User: The target is a DUF3574 domain-containing protein from Planctomycetaceae, possibly just one domain of it: MKKFMTYLPLADNDGNAFPQSVIDGIIEDLCATFGGCTVGSTGTGYWKDGETLYVDKNISVSVAIDENSVEQAKAKVKEIGQLLKQEAMYFELFHSNVEIL

The starting binder is a nanobody: QVQLVESGGGLVQAGGSLRLSCAASGFTLSRGLVHWYRQAPGKEREWVAAIFFRNGSAHYADSVKGRFTISRDNAKNTVYLQMNSLKPEDTAVYYCNVVIPSDDGPAADYWGQGTQVTVSS

Where does it sit?

Expert: Against helical target residues, including Ser21, Val22, Ile26, Asp29, Glu79, Gln82 and Leu83, and loop residues such as Pro19 and Lys85. Numbering is sequential along each chain, not by an antibody scheme. All structures and binding outcomes here are computer predictions, not measurements.

User: The binder's Ile100, in CDR3, has no steady contact with the target. What is the expected effect of Ile100Val?

Expert: It is expected to enhance binding, so this mutant becomes the parent, the design that the next mutation is made on. Valine makes no steady contact either, so the contacts don't explain the gain.

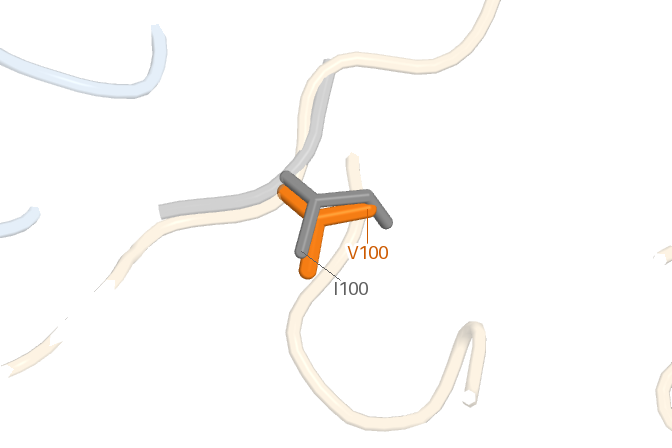
Ile100Val, with the old side chain gray and the new one orange; target residues, blue in these close-ups, are too distant to appear here. Each close-up shows one of several predicted models, with close polar atoms joined by dashes; the text follows the consensus of the predictions, so the two can differ.

User: Ser102 in CDR3 hydrogen-bonds through its backbone to the target's Gln82. What's the verdict on Ser102Arg?

Expert: Favourable: predicted binding improves, and the parent is now Ile100Val/Ser102Arg. The backbone bond stays, and the binder's Arg54 gains a salt bridge to the target's Glu79. Arginine adds no contact of its own, so the benefit may be indirect.

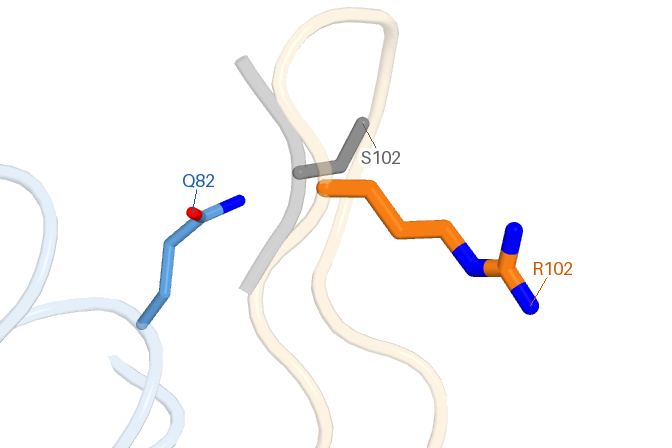
Ser102Arg beside the target's Gln82.

User: Asp109 in CDR3 forms a salt bridge with the target's Lys85. Does Asp109Trp make the binder less effective?

Expert: Yes, far less in the prediction, and the parent stays. The mutant cannot be placed on the target reliably. Tryptophan is bulky and uncharged, so losing the lysine's partner is a likely cause.

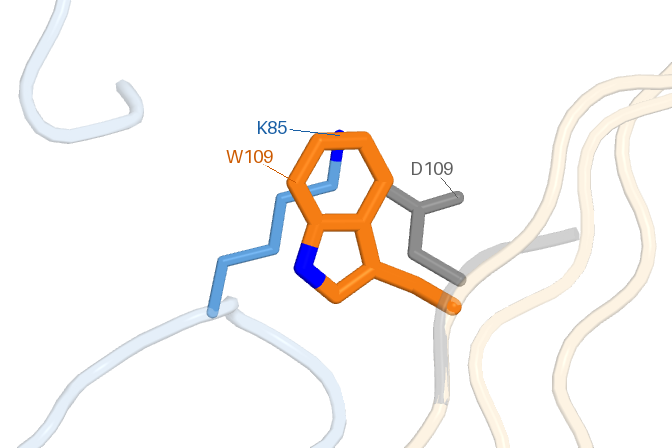
Asp109Trp beside the target's Lys85.

User: Arg31 in CDR1 makes a salt bridge to the target's Glu79. In what direction, if any, would Arg31Tyr move binding?

Expert: Sharply downward, by prediction, so arginine stays. No convincing arrangement of the complex emerges, probably because a neutral ring cannot replace a positive charge facing glutamate.

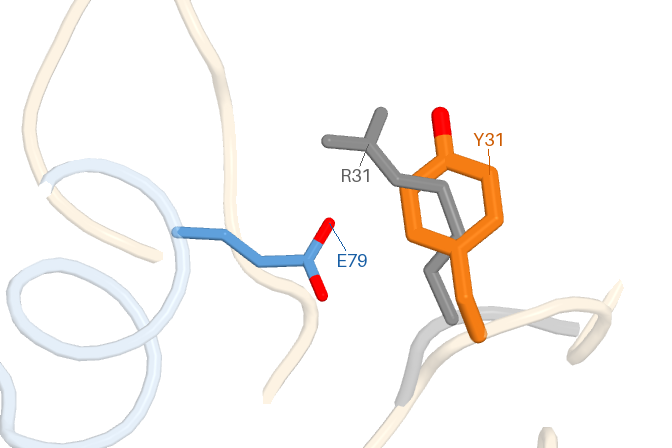
Arg31Tyr, laid onto the parent's pose, with the target's Glu79.

User: His59 in CDR2 rests against the target's Ser21 and hydrogen-bonds to its backbone. With His59Thr, would this be a poorer binder?

Expert: Yes, a much poorer one is predicted, and the mutation is dropped. Its position on the target becomes uncertain. Short, branched threonine presumably cannot reproduce the fit of the flat histidine ring.

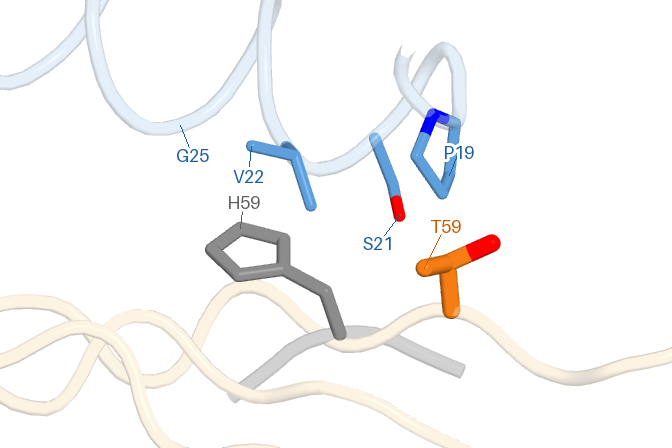
His59Thr with the target's Pro19, Ser21, Val22 and Gly25.

User: And the expected outcome of His59Gln, at that same contact with Ser21?

Expert: Probably greatly diminished binding, so histidine stays. Glutamine keeps the backbone bond, bonds to Ser21 itself and lies against it and the target's Pro19. However, the binder's Phe52 trades the target's Val22 for Gly25, and Arg54 loses its bridge to Glu79. Hydrogen bonding alone seems insufficient; the ring may help seat the rest of CDR2.

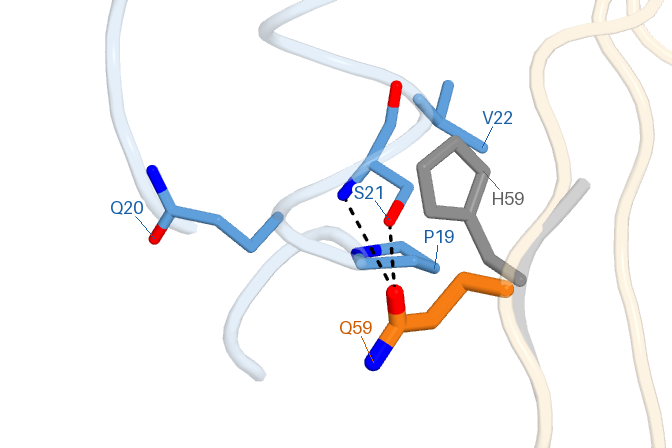
His59Gln, with the parent laid onto the new pose, beside the target's Pro19, Gln20, Ser21 and Val22.

User: Gly105 in CDR3 makes a backbone hydrogen bond to the target's Gln82. What should Gly105Gln do to binding?

Expert: It is expected to have essentially no effect, and the parent is unchanged. The bond persists, plausibly because it needs no side chain, and glutamine adds no contact.

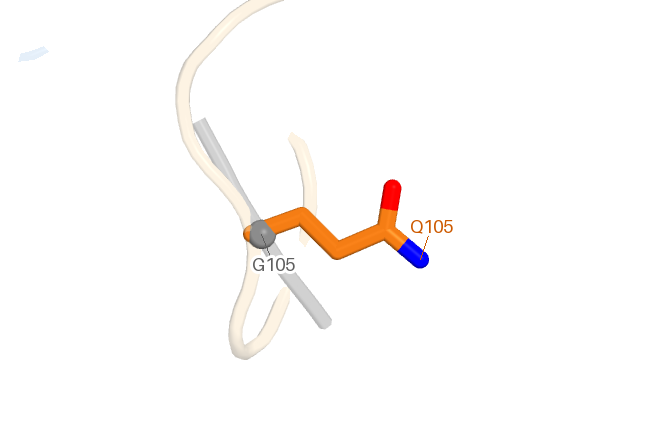
Gly105Gln, with no target residue near enough to draw.

User: Val99 in CDR3 nestles against the target's Leu83 and Lys85. What's the verdict on Val99Phe?

Expert: Unfavourable, with far weaker predicted binding, so valine stays. The model finds no dependable way to dock the mutant. Both residues are hydrophobic, which suggests the ring is too large for this spot.

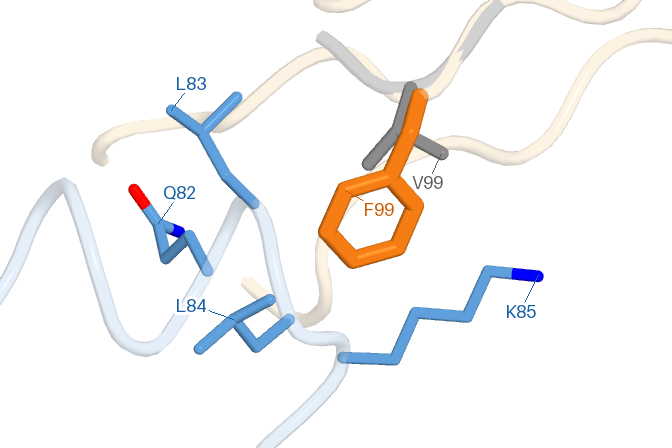
Val99Phe, laid onto the parent's pose, with the target's Gln82, Leu83, Leu84 and Lys85.

User: Pro101 in CDR3 lies against the target's Glu79, Gln82 and Leu83. Does Pro101Asn make the binder less effective?

Expert: Yes, it is predicted to be much less effective and is not kept. The binding geometry becomes doubtful. Proline offers a nonpolar surface and restrains the backbone, and polar, more flexible asparagine likely gives up both advantages.

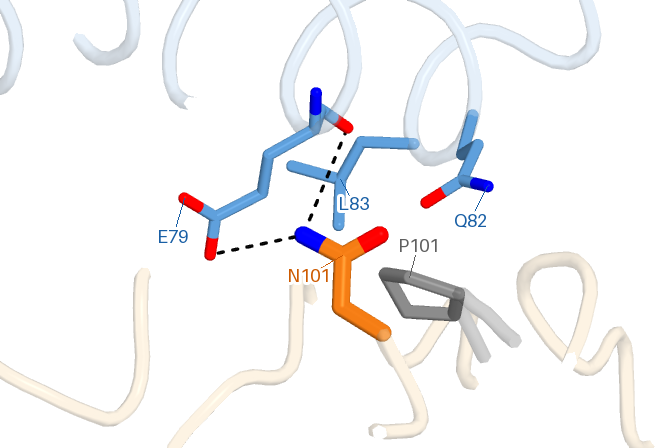
Pro101Asn with the target's Glu79, Gln82 and Leu83.

User: Back to Arg31 and its salt bridge with the target's Glu79. Which way would Arg31Gln move binding?

Expert: Steeply downward in the model, so the parent stands. Glutamine only brushes the target's Leu83. A shorter, neutral side chain apparently cannot stand in for arginine, even though it is polar.

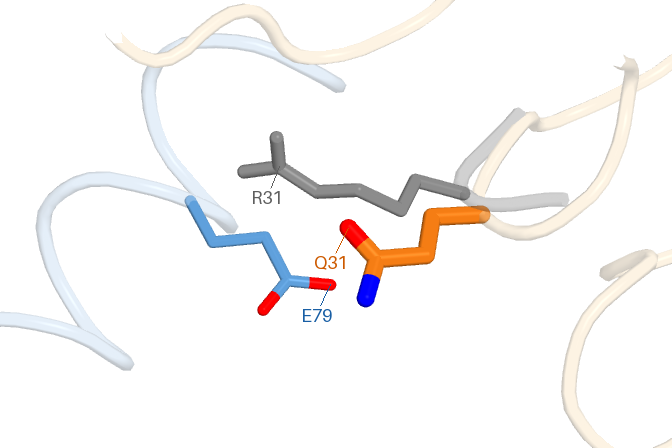
Arg31Gln beside the target's Glu79.

User: Suppose Arg31Gly removes that side chain altogether. Would this be a poorer binder?

Expert: Yes, a poorer one by prediction, though less drastically than with tyrosine or glutamine. Arginine stays. Glycine just grazes the target's Leu83. The lost salt bridge could account for all these declines, but the contacts don't show why glycine costs less.

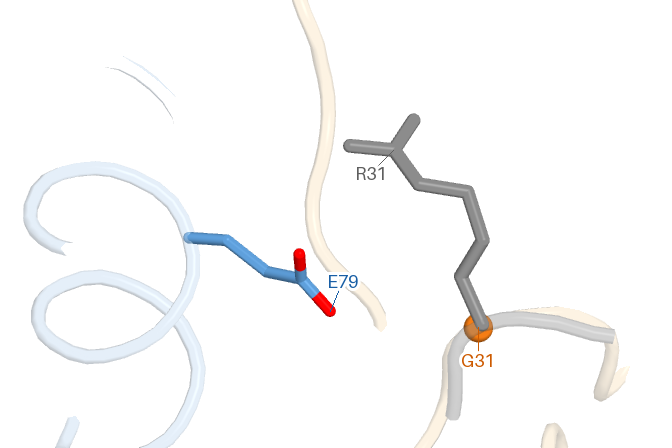
Arg31Gly beside the target's Glu79.

User: Ala107 in CDR3 touches the target's Gln82. What is the expected outcome of Ala107Tyr?

Expert: Probably improved binding, and the parent becomes Ile100Val/Ser102Arg/Ala107Tyr. Tyrosine keeps the Gln82 contact and extends to the target's Lys85. Aromatic rings can lie along the carbon portions of such long side chains, so it likely covers surface that alanine cannot reach.

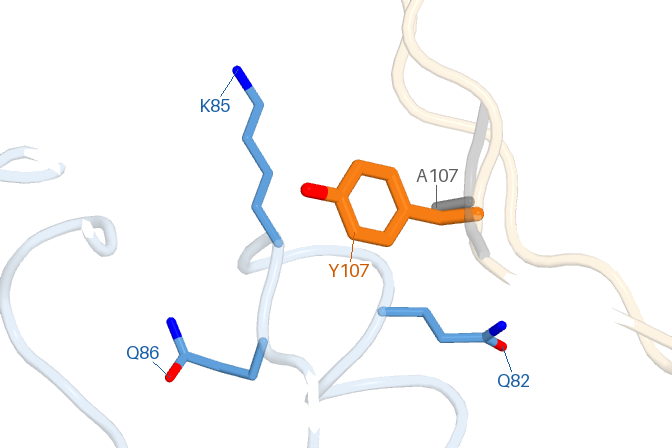
Ala107Tyr with the target's Gln82, Lys85 and Gln86.

User: Phe52 in CDR2 sits on the target's Val22, Ile26 and Leu83. What effect is expected from Phe52Tyr?

Expert: It is expected to diminish binding, so phenylalanine stays. Tyrosine keeps Ile26 and Leu83 but leaves Val22, which the binder's Leu33 now presses against. It also touches and hydrogen-bonds to the target's Asp29, while Arg54 loses its salt bridge to that residue. The larger side chain seems to fit the hydrophobic patch less well, and the new bond may be a poor exchange.

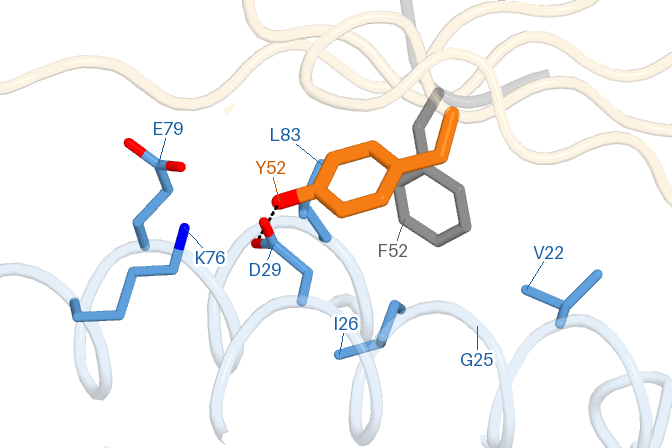
Phe52Tyr with the target's Val22, Ile26, Asp29 and Leu83 among the surrounding residues.

User: And the verdict on Phe52Trp, on that same patch?

Expert: Unfavourable, with weaker predicted binding, and it is not carried forward. Tryptophan also contacts the target's Ile26, Asp29 and Leu83 while losing Val22. That shared loss suggests phenylalanine's size suits the patch best.

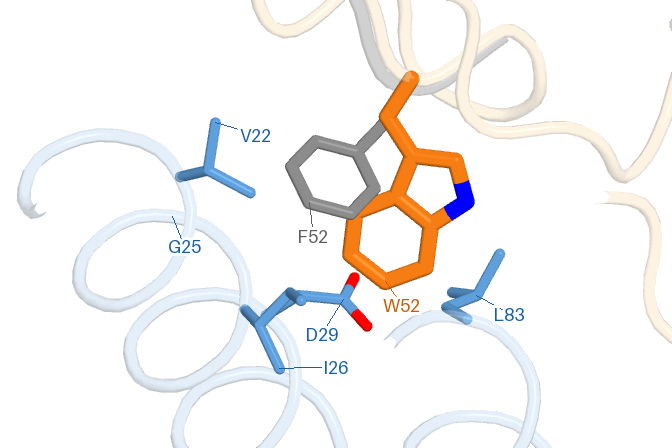
Phe52Trp with the target's Val22, Gly25, Ile26, Asp29 and Leu83.

User: Leu33 in CDR1 only skims the target's Val22 and Leu83. Does Leu33His make the binder less effective?

Expert: Yes, far less according to the model, so leucine stays. No trustworthy complex results. Light as the contact is, a polar ring may be unwelcome beside these hydrophobic residues.

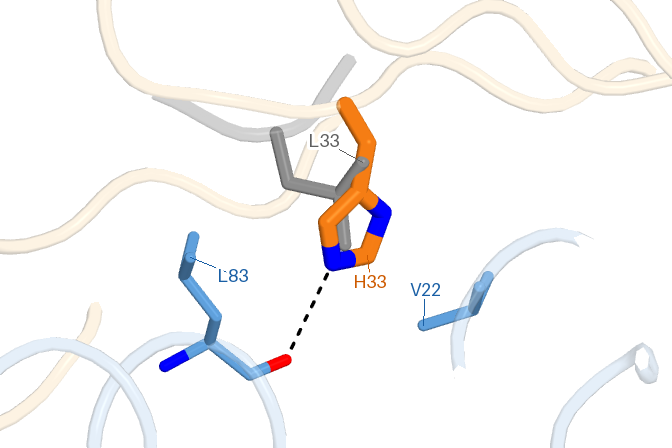
Leu33His with the target's Val22 and Leu83.

User: Gly105 still has its backbone bond to the target's Gln82. Which way would Gly105Gln move binding now that the parent carries Tyr107?

Expert: Neither way; predicted binding stays about level, and glycine remains. Glutamine makes only slight contact with Gln82, but the binder's Pro106 takes over the backbone bond and touches the target's Glu87, while Pro101 loses Glu79. These gains and losses appear to cancel.

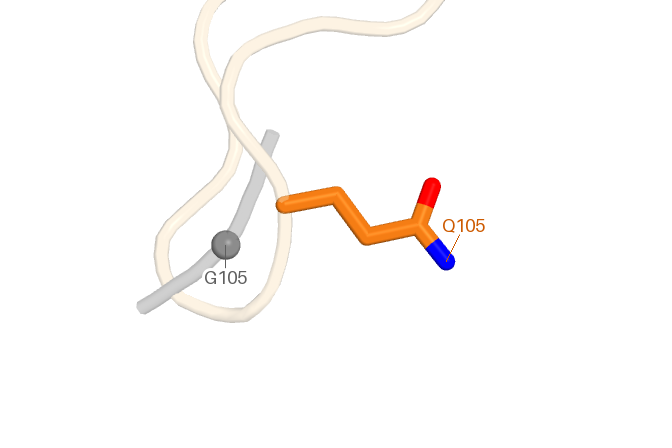
Gly105Gln in the Tyr107 parent, with no target residue within drawing range.

User: Ala50 in CDR2 lightly touches the target's Val22. With Ala50Val, would this be a poorer binder?

Expert: Yes, a far poorer one is predicted, and alanine stays. Valine sits more firmly on Val22, but the binder's Phe52 trades the target's Leu83 for Gly25, and His59 loses its bond to the Ser21 backbone. The added bulk probably pushes these neighbours out of place.

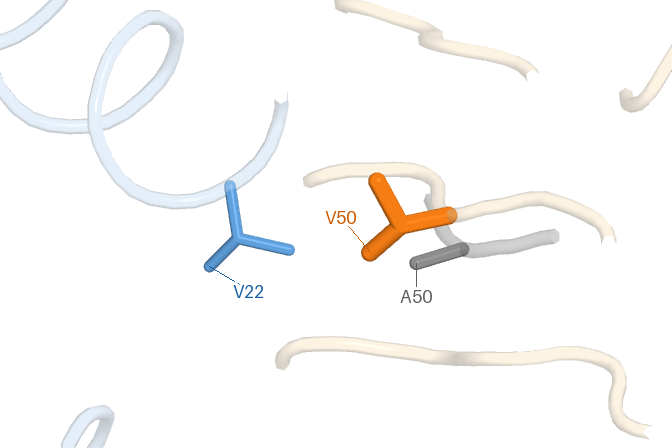
Ala50Val beside the target's Val22.

User: Which design is best overall?

Expert: Ile100Val/Ser102Arg/Ala107Tyr. It is predicted to bind far better than the starting nanobody, though confidence in its modelled interface is only moderate.

Its sequence is: QVQLVESGGGLVQAGGSLRLSCAASGFTLSRGLVHWYRQAPGKEREWVAAIFFRNGSAHYADSVKGRFTISRDNAKNTVYLQMNSLKPEDTAVYYCNVVVPRDDGPYADYWGQGTQVTVSS

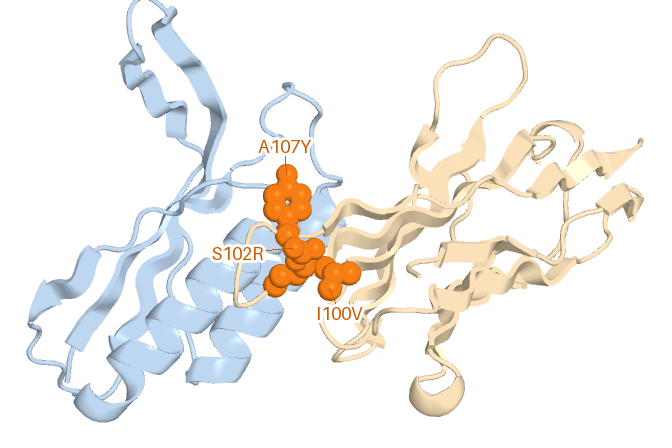
The whole final complex, target pale blue and binder pale orange, with side chains that differ from the start as orange spheres.

User: So what does this target want from a binder?

Expert: The predictions favour a closely fitted hydrophobic centre. The binder's Phe52 covers the target's Val22, Ile26 and Leu83, with compact Val99 and rigid Pro101 also meeting Leu83. Nearby, they favour a small residue at binder position 50, a nonpolar one at 33, and histidine at 59 against the target's Ser21.

Around that centre they favour complementary charges: the binder's Arg31 for the target's Glu79, and Asp109 for Lys85. The binder's Arg54 also pairs with Asp29, despite the target's like-charged Lys76 nearby, and framework Trp47 rests on Pro19, though neither binder position is tested by mutation.

In CDR3, the predictions favour backbone hydrogen bonds to the target's Gln82 and a tyrosine at 107 spanning Gln82 and Lys85. They also prefer Val100 and Arg102, for reasons that remain unclear, while position 105 accepts glycine or glutamine.

They argue against removing the charge at binder positions 31 or 109, enlarging 50, 52 or 99, putting polar residues at 33 or 101, and replacing His59 with threonine or glutamine. In these models, an extra contact is no bargain when it displaces those already there.